A binder at this site on the DUF4440 domain-containing protein from Nocardia faces a mixed surface. Aromatic and aliphatic side chains offer nonpolar area to bury, but they lie among charged and polar groups that need either water or a complementary partner. The binder examined here is a nanobody (VHH).

Target sequence: MATTPTTGALHDRLVPLLDAWMAAIVANDAARIGEFMTDDWTMVSENGITSARDFLGFIASGALTHSAMQRVGDPVIQSHGTVAVLTVRVTNTAHYQGKRFDADEWTTDVYVETPQGWRCSLSHITAVATV

Starting nanobody sequence: EVQLVESGGGLVQAGGSLRLSCAASGSPVRRKYMGWYRQAPGKQRVVVASINLGGSTDYSNSVKGRFTISRDNAKNTVYLQMNSLKPEDTAVYYCWLLAWPPKEYWGQGTQVTVSS

Co-folded model of the target and the binder:
């Protein structure tokens, strides 16, 4: 019985998924963005926990827009059955209520396998230190 | 969580000066969008001064040249120096912080009353 290398196969699935999710974010398409997330997705940052409803609502209303988002380097992926942890550095440009934010962050995304495919259930963000 | 506490308001005669302070806890003020808003009786809350992530400042036309916003990262505090005060500056002044990812925080407000 041949073993399948799960991390390599998972990398080939999850990295394009992440890239598609980032593209949806830069398109500012709240419905499309939500398709990559579980209903109970949260984002954790130094400011606490942001719900999927609040995040998508900011985008749907136009209060939050993203104009650029890029991966920096290759993601690190850890597979644990139906759960995968993807860590990657991401830069982005966003505007909130007209105020520009340029971010450079380590992002850890926890993906879970669902009947509809892999979806992100948690994003944890740590700002990259600057001089 | 994040709390903003204003101080320094009060009663002052026209032409006088006040310095408002906004002490933050639960978040550094470093590299945050912060500002001061005011609400005069019967009016909407409007921006007075702001300081962006890089330290650049902006002011409403009504206060340019009279008010100065500044940030002291070591004290985790933002200030509004108000000079040449006028009766039309009478308002409740609110400290404001916009964190990223987006979340807004407001202070309780401090009353400034400028008598003629």
């Amino acid at each position: 019985m041949a073993t399948t290398p799960t991390t390599g196969a998972l990398h080939d699935r999850l990295v394009p998924l992440l890239d598609a999710w980032m593209a949806a974010i830069v398109a500012n398409d709240a419905a499309r963005i939500g398709e990559f997330m579980t209903d109970d997705w949260t984002m954790v940052s130094e400011n606490g926990i942001t719900s999927a409803r609040d995040f998508l609502g900011f985008i749907a209303s136009g209060a939050l827009t993203h104009s650029a988002m890029q991966r920096v380097g290759d993601p690190v992926i850890q597979s644990h059955g139906t759960v995968a942890v993807l860590t990657v550095r991401v830069t982005n440009t966003a505007h909130y209520q007209g105020k520009r934010f340029d971010a450079d962050e380590w992002t850890t995304d926890v993906y879970v396998e669902t009947p509809q495919g892999w979806r992100c259930s948690l994003s944890h963000i740590t700002a990259v230190a600057t001089v | 969580e994040v709390q903003l506490v204003e101080s320094g308001g009060g009663l002052v005669q026209a032409g006088g000066s006040l310095r408002l302070s906004c002490a933050a806890s639960g978040s550094p003020v470093r590299r945050k969008y912060m500002g001061w808003y005011r609400q005069a009786p019967g009016k909407q809350r409007v921006v007075v001064a702001s300081i962006n992530l890089g330290g650049s400042t902006d002011y409403s036309n009504s206060v340019k040249g009279r008010f100065t916003i500044s940030r002291d990262n070591a004290k985790n505090t933002v200030y509004l120096q108000m000079n040449s005060l006028k009766p039309e500056d009478t308002a409740v002044y609110y400290c404001w912080l916009l964190a990223w990812p987006p979340k807004e925080y407001w202070g309780q407000g401090t009353q400034v009353t400028v008598s003629s």

All structures and changes in binding described here are computational predictions, not laboratory measurements. Residues are numbered sequentially along each chain, without an antibody numbering scheme.

In the starting model, CDR3 makes most of the contacts. Its Trp100 lies against target Leu64, Ala94 and Phe101, flanked by the nanobody's Leu98, Pro101 and Pro102. From CDR1, Tyr33 rests on target Lys99 and Phe101, and Lys32 forms a salt bridge with target Glu46. Each candidate is made from, and compared with, the best sequence so far, called the working design.

Glu104Phe, in CDR3, is predicted to be strongly deleterious. The glutamate hydrogen-bonds to target Gln97, which a phenyl ring cannot do. Losing that polar partner may matter, although the mutant cannot be placed on the target reliably enough to tell.

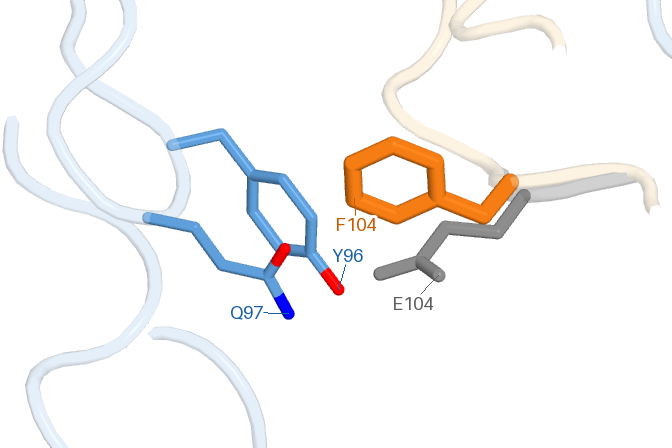
Glu104Phe overlaid on the earlier pose, with the old side chain in gray, the new one in orange, and target Tyr96 and Gln97 in blue. In every panel, a dashed line is a polar contact in that particular model; the text goes by what most predictions agree on, which may be fewer bonds.

Tyr33Asp/Trp96Glu ranks far lower and yields no dependable complex. Both original rings lie against target Lys99, and the tyrosine also meets target Phe101. Acids might seem natural partners for a lysine, but the result suggests that this patch favors aromatic surface along the lysine's hydrocarbon stem.

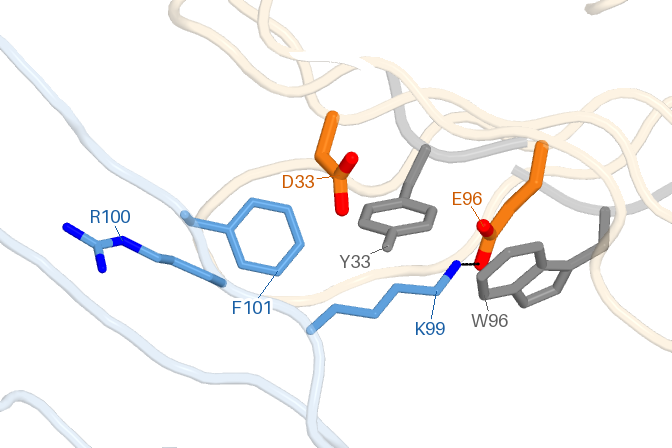
Tyr33Asp/Trp96Glu beside target Lys99, Arg100 and Phe101.

With Leu53Tyr/Pro102Asp, predicted binding is greatly reduced. In the working design, Leu53 of CDR2 touches target Phe101, and Pro102 of CDR3 sits against target Leu64 and Tyr96. A carboxylate could be costly among such nonpolar neighbors, but the binding mode is uncertain and the two mutations cannot be separated.

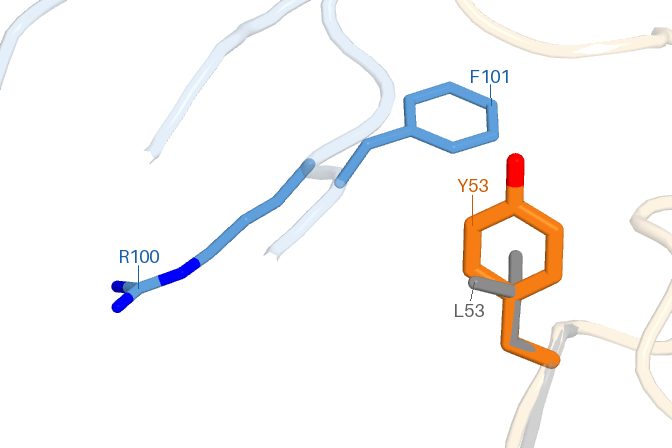
Leu53Tyr superimposed on the earlier pose, near target Arg100 and Phe101.

Leu53Tyr/Tyr105Leu is also predicted to be highly damaging, again without a trustworthy placement. Tyr105 of CDR3 only grazes target Asn47 before mutation. Suspicion therefore falls on the shared Leu53Tyr, whose ring may be too bulky beside target Phe101, though it is never tested alone.

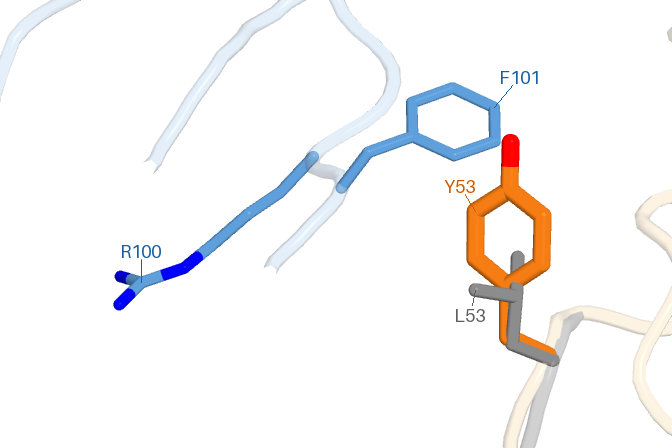
Leu53Tyr from this candidate, laid onto the earlier pose with target Arg100 and Phe101.

Val29Arg, in CDR1, is predicted to be beneficial and enters the working design. Neither the valine nor the arginine keeps a consistent contact with the target, so the effect appears indirect, perhaps through a resettling of the loop. Within CDR1, Pro28 now reaches target Glu46, Arg31 forms a salt bridge with target Glu105, and Tyr33 hydrogen-bonds to the backbone of target Arg100. Nanobody Leu53 gives up its contact with target Phe101.

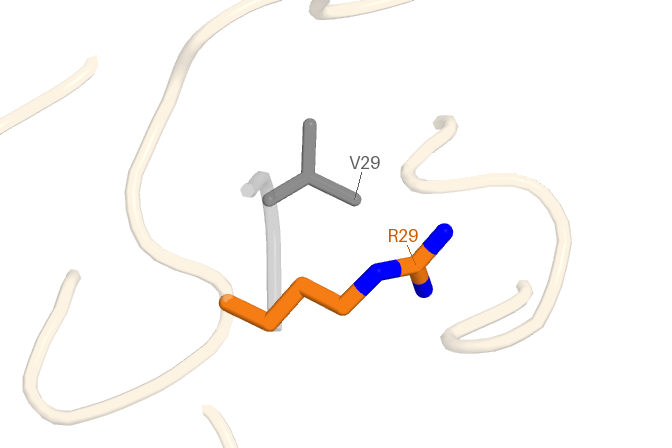
Val29Arg, with no target residue near enough to be drawn.

Pro102Ala/Tyr105His ranks far below the new working design. Ala102 keeps target Tyr96 but exchanges Leu64 for Phe58, while His105 finds no lasting partner. The nanobody shifts and, despite some new contacts, its Trp100 leaves target Leu64, Ala94 and Ala103 for Met43. Displacement of this large nonpolar anchor is a plausible cause of the drop.

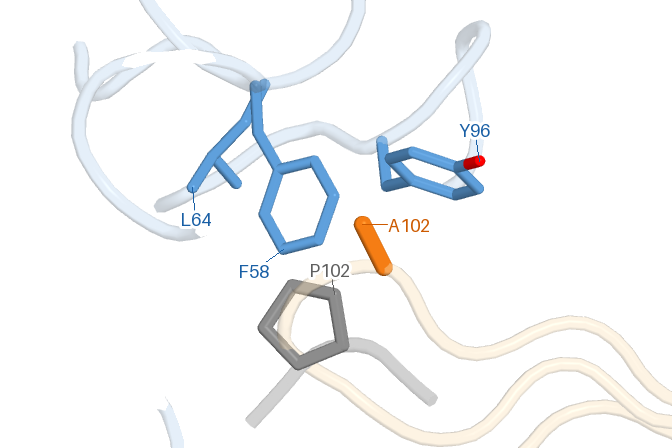
Pro102Ala among target Phe58, Leu64 and Tyr96.

For Pro28Gln/Glu104Asp, predicted affinity is lower. Nanobody Pro28 rests on target Glu46, and Glu104 now lies against target Tyr96, whereas their replacements only brush these partners. Aspartate preserves the charge with one less methylene, so reach may matter at position 104. A new contact between nanobody Lys103 and target Asn47 apparently does not compensate.

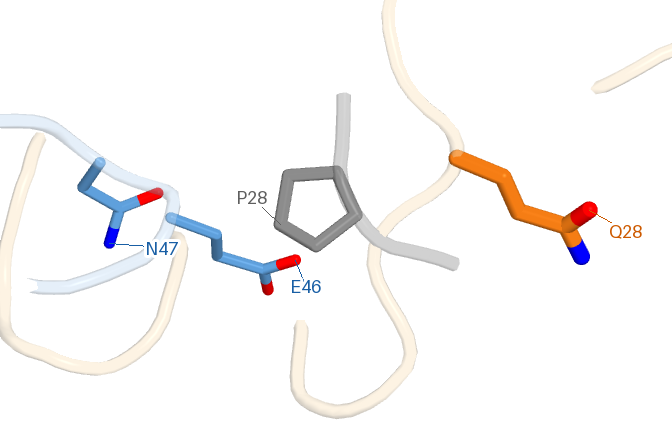
Pro28Gln next to target Glu46 and Asn47.

Tyr33Trp/Lys103Ser is predicted to be deleterious. Trp33 retains the packing against target Lys99 and Phe101 and the hydrogen bond to the Arg100 backbone, but no longer packs against Arg100. Nanobody position 103 stays marginal. Elsewhere, nanobody Trp100 loses target Ala103 and a hydrogen bond to Glu105, and nanobody Glu104 leaves target Tyr96. These losses may outweigh the gains, which include a salt bridge from nanobody Asp58 to target Lys99.

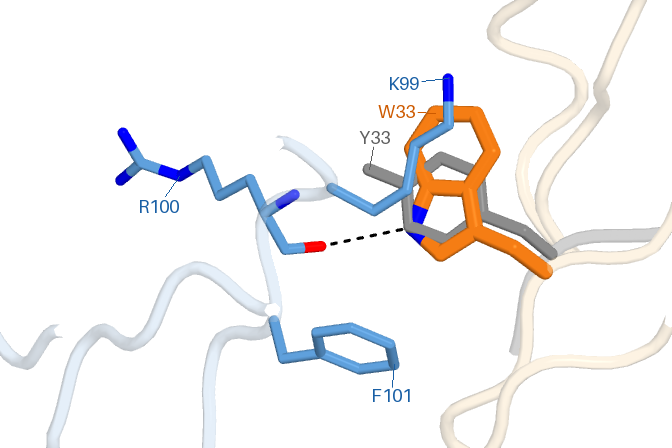
Tyr33Trp with target Lys99, Arg100 and Phe101.

Arg31Ile/Asp58Tyr sharply reduces predicted binding and leaves the complex poorly defined. Arg31 pairs with target Glu105 and touches Ala127, while Asp58 of CDR2 scarcely reaches target Lys99. Isoleucine cannot supply the salt bridge, which makes it the likelier source of the damage, though the tyrosine may contribute.

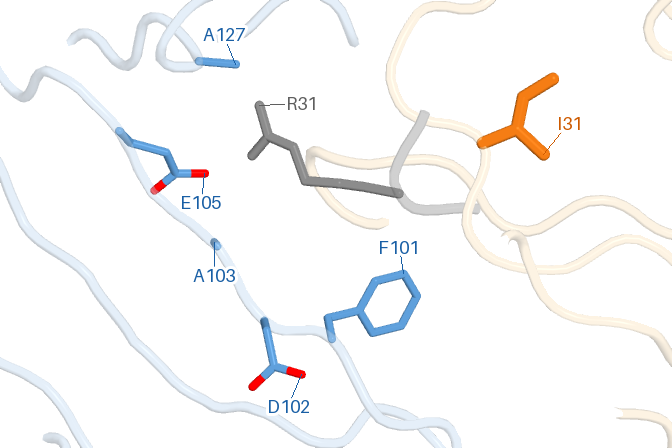
Arg31Ile overlaid on the earlier pose, near target Phe101, Ala103, Glu105 and Ala127.

Pro28Gly/Asp58Gly likewise ranks far lower, with no reliable binding mode. The mutations remove the proline's contact with target Glu46 and the aspartate's faint one with target Lys99. Glycines may also loosen CDR1 and CDR2, raising the cost of ordering them on the target.

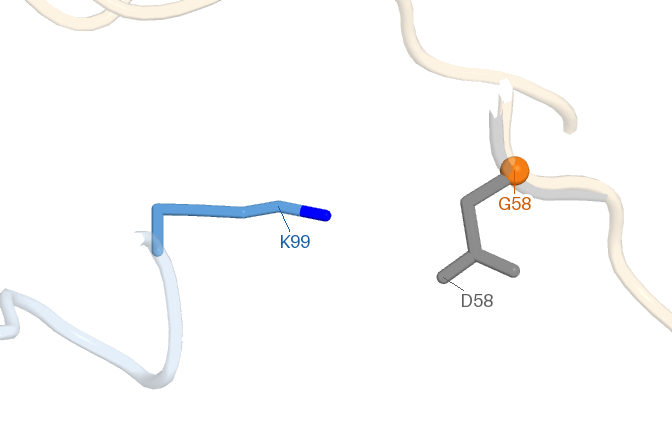
Asp58Gly superimposed on the earlier pose beside target Lys99.

Pro101Leu/Pro102Met is predicted to be advantageous, and both mutations are carried forward. Pro101 contacts target Met43 and Ser45 and makes a backbone hydrogen bond to Asn47. After a shift in pose, Leu101 instead reaches the largely nonpolar cluster of target Thr50, Phe58, Leu64 and Tyr96, taking over the last two from Pro102. Met102 lies along target Asn47, and its backbone hydrogen-bonds to target Tyr96. Nanobody Arg30 also gains a salt bridge with target Glu46, while a few packing contacts lapse. Replacing both rigid prolines may let CDR3 fit the cluster more closely, but the credit belongs to the pair.

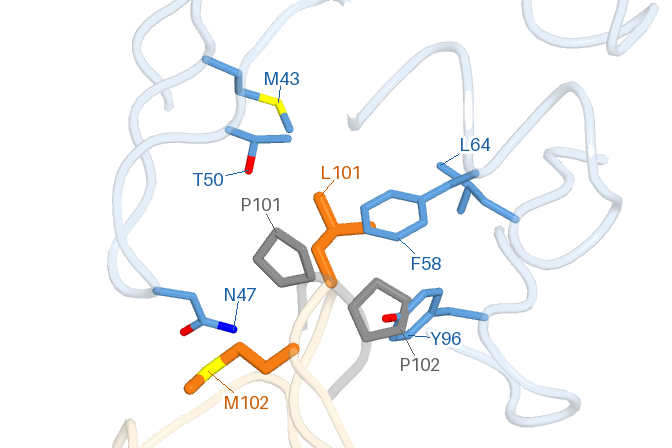
Pro101Leu/Pro102Met, with the old binder laid onto the new pose among target Met43, Asn47, Thr50, Phe58, Leu64 and Tyr96.

With Pro28Gln/Leu101Phe, predicted affinity is much lower. Phe101 of the nanobody keeps target Leu64 and Tyr96 but trades Thr50 and Phe58 for Met43. In CDR1, Gln28 loses the proline's contact, now with target Asn47, and Arg30 parts from target Glu46. The flat ring may fit less well than branched leucine, although the CDR1 changes could also account for the result.

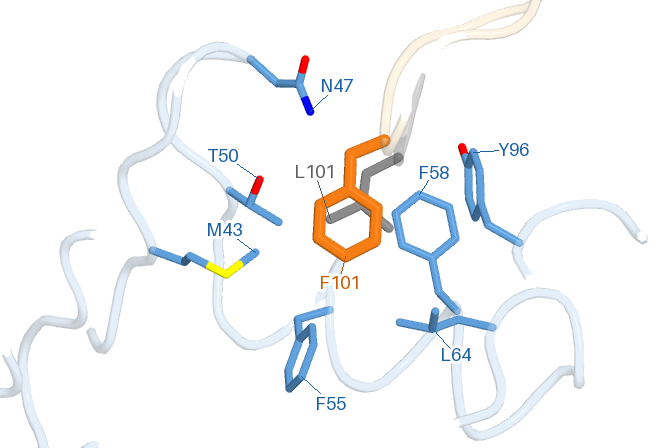
Leu101Phe near target Met43, Thr50, Phe55, Phe58, Leu64 and Tyr96.

Tyr33Gly/Leu98Trp is predicted to be severely damaging, and no credible pose emerges. Glycine removes the ring that covers target Lys99, Arg100 and Phe101. Tryptophan adds bulk where Leu98 already fits against target Tyr96, Gln97 and Lys99. The combination may leave a gap at one position and crowding at the other.

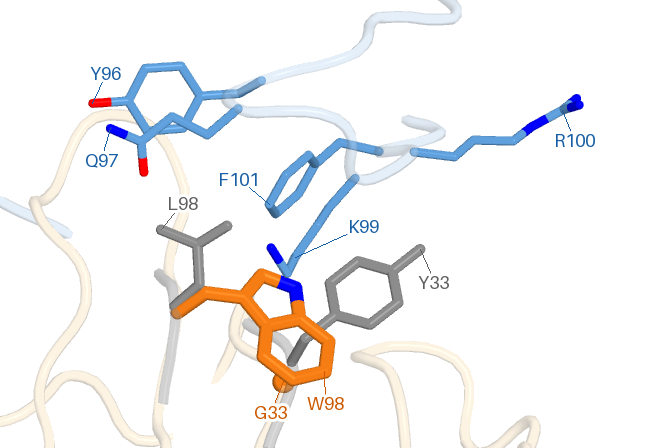
Tyr33Gly/Leu98Trp alongside target Tyr96, Gln97, Lys99, Arg100 and Phe101.

Lys32Asn/Asn52Ser improves predicted binding and becomes the working design. The mutated residues' own contacts do not explain this: position 32 only skims target Phe101 before and after, and position 52 in CDR2 has no persistent partner. The benefit may come through nanobody Arg31, which adds a salt bridge to target Glu46 and packing against Phe101, even as nanobody Leu101 loses target Thr50.

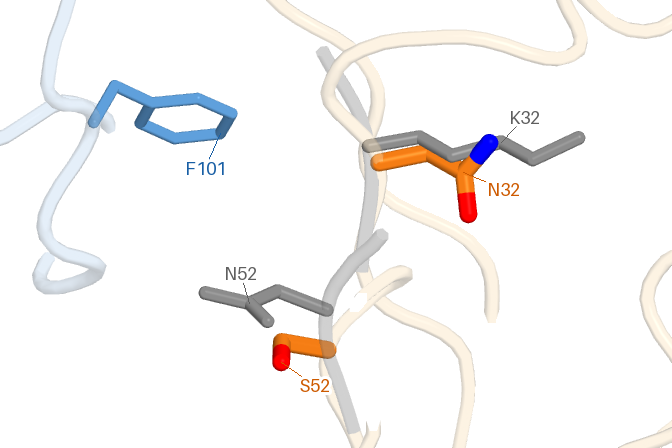
Lys32Asn/Asn52Ser with target Phe101.

Tyr33Ile ranks lower. Isoleucine still touches target Lys99 and Phe101 but has no hydroxyl to bond with the Arg100 backbone. Other contacts also disappear, including that of nanobody Arg31 with target Phe101 and a hydrogen bond from nanobody Ser50 to target Lys99. This single mutation suggests that nonpolar packing alone does not replace the tyrosine.

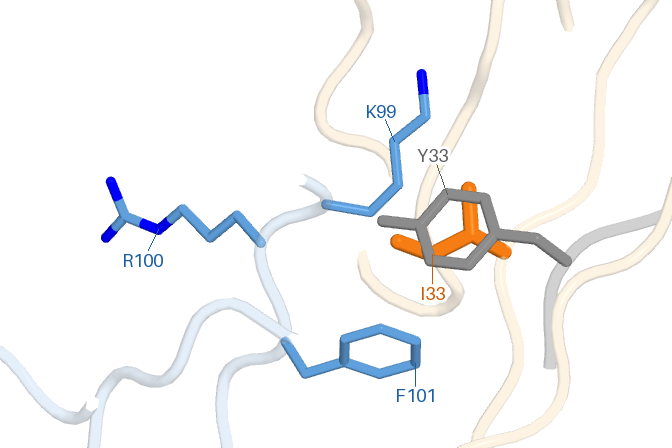
Tyr33Ile against target Lys99, Arg100 and Phe101.

Pro28Ile/Ser50Thr is predicted to be roughly neutral and is not retained. Thr50 preserves the hydrogen bond to target Lys99 and adds packing against it. In CDR1, Ile28 loses target Asn47 and Arg31 loses its salt bridge to target Glu46, but Arg29 picks up contacts with both. The gains and losses seem to cancel.

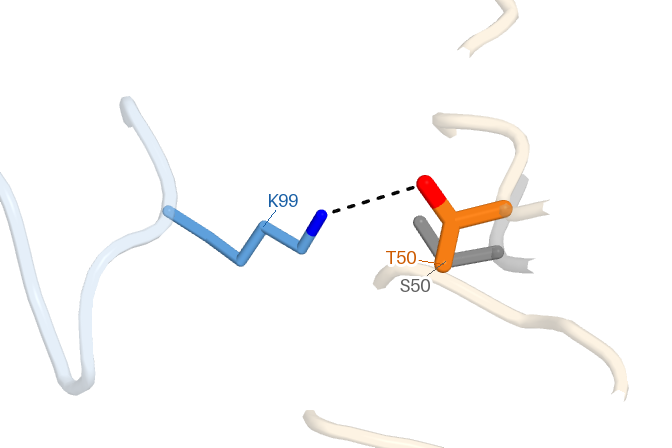
Ser50Thr beside target Lys99.

Tyr33Gln/Leu101Tyr is predicted to be strongly deleterious, and its position on the target is unresolved. Glutamine can form hydrogen bonds but lacks the broad ring that lies on target Lys99 and Phe101. Tyrosine brings extra bulk and a hydroxyl to the place where leucine meets target Phe58 and Tyr96. Either change could be responsible.

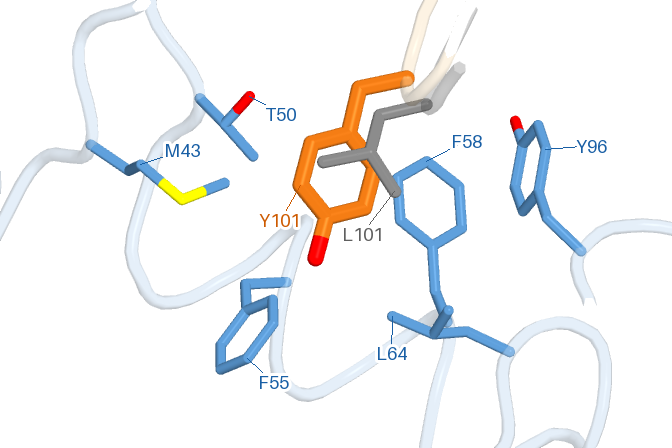
Leu101Tyr among target Met43, Thr50, Phe55, Phe58, Leu64 and Tyr96.

The best design overall carries Val29Arg/Lys32Asn/Asn52Ser/Pro101Leu/Pro102Met. It ranks far higher than the starting nanobody, and its interface is predicted with confidence.

Final nanobody sequence: EVQLVESGGGLVQAGGSLRLSCAASGSPRRRNYMGWYRQAPGKQRVVVASISLGGSTDYSNSVKGRFTISRDNAKNTVYLQMNSLKPEDTAVYYCWLLAWLMKEYWGQGTQVTVSS

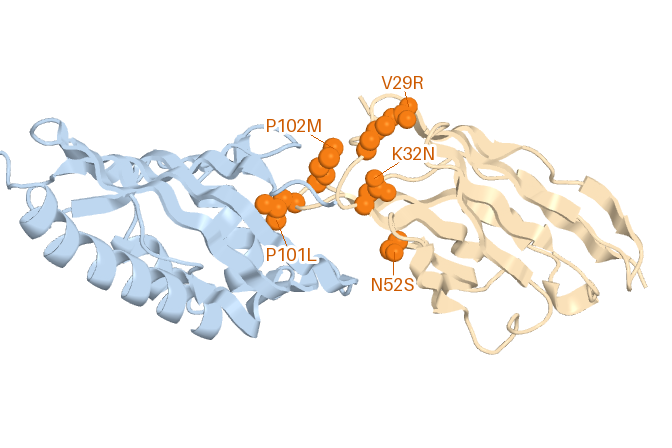
The final complex, with the target in pale blue, the nanobody in pale orange and the side chains that differ from the start as orange spheres.

For this target, the predictions favor a nonpolar CDR3 center. Nanobody Trp100 covers target Leu64, Ala94, Tyr96 and Phe101, with Leu98 of the same loop alongside. Leucine at 101 and methionine at 102 are together preferred to two prolines, the leucine reaching target Phe58 and Tyr96. Backbone hydrogen bonds from Trp100 to target Asn47 and from Met102 to target Tyr96 complete the loop's fit.

Around this center, the favored side chains combine packing with polar chemistry. Nanobody Tyr33 offers a ring to target Lys99 and Phe101 and a hydrogen bond to the Arg100 backbone. Nanobody Arg31 supplies positive charge for target Glu46 and Glu105. Target Lys99 is further met by tryptophan at nanobody position 96 and a small hydroxyl residue at 50. Arg29 and the Asn32/Ser52 pair appear to help the nanobody indirectly, by positioning their neighbors.

The predictions argue most directly against isoleucine at nanobody position 33 and phenylalanine at 104. With less certainty, because the evidence comes from paired mutations, they also disfavor other replacements of Tyr33, loss of Arg31, aromatic rings in place of the leucines at 53, 98 and 101, acids at 96 or 102, and glycines at 28 and 58.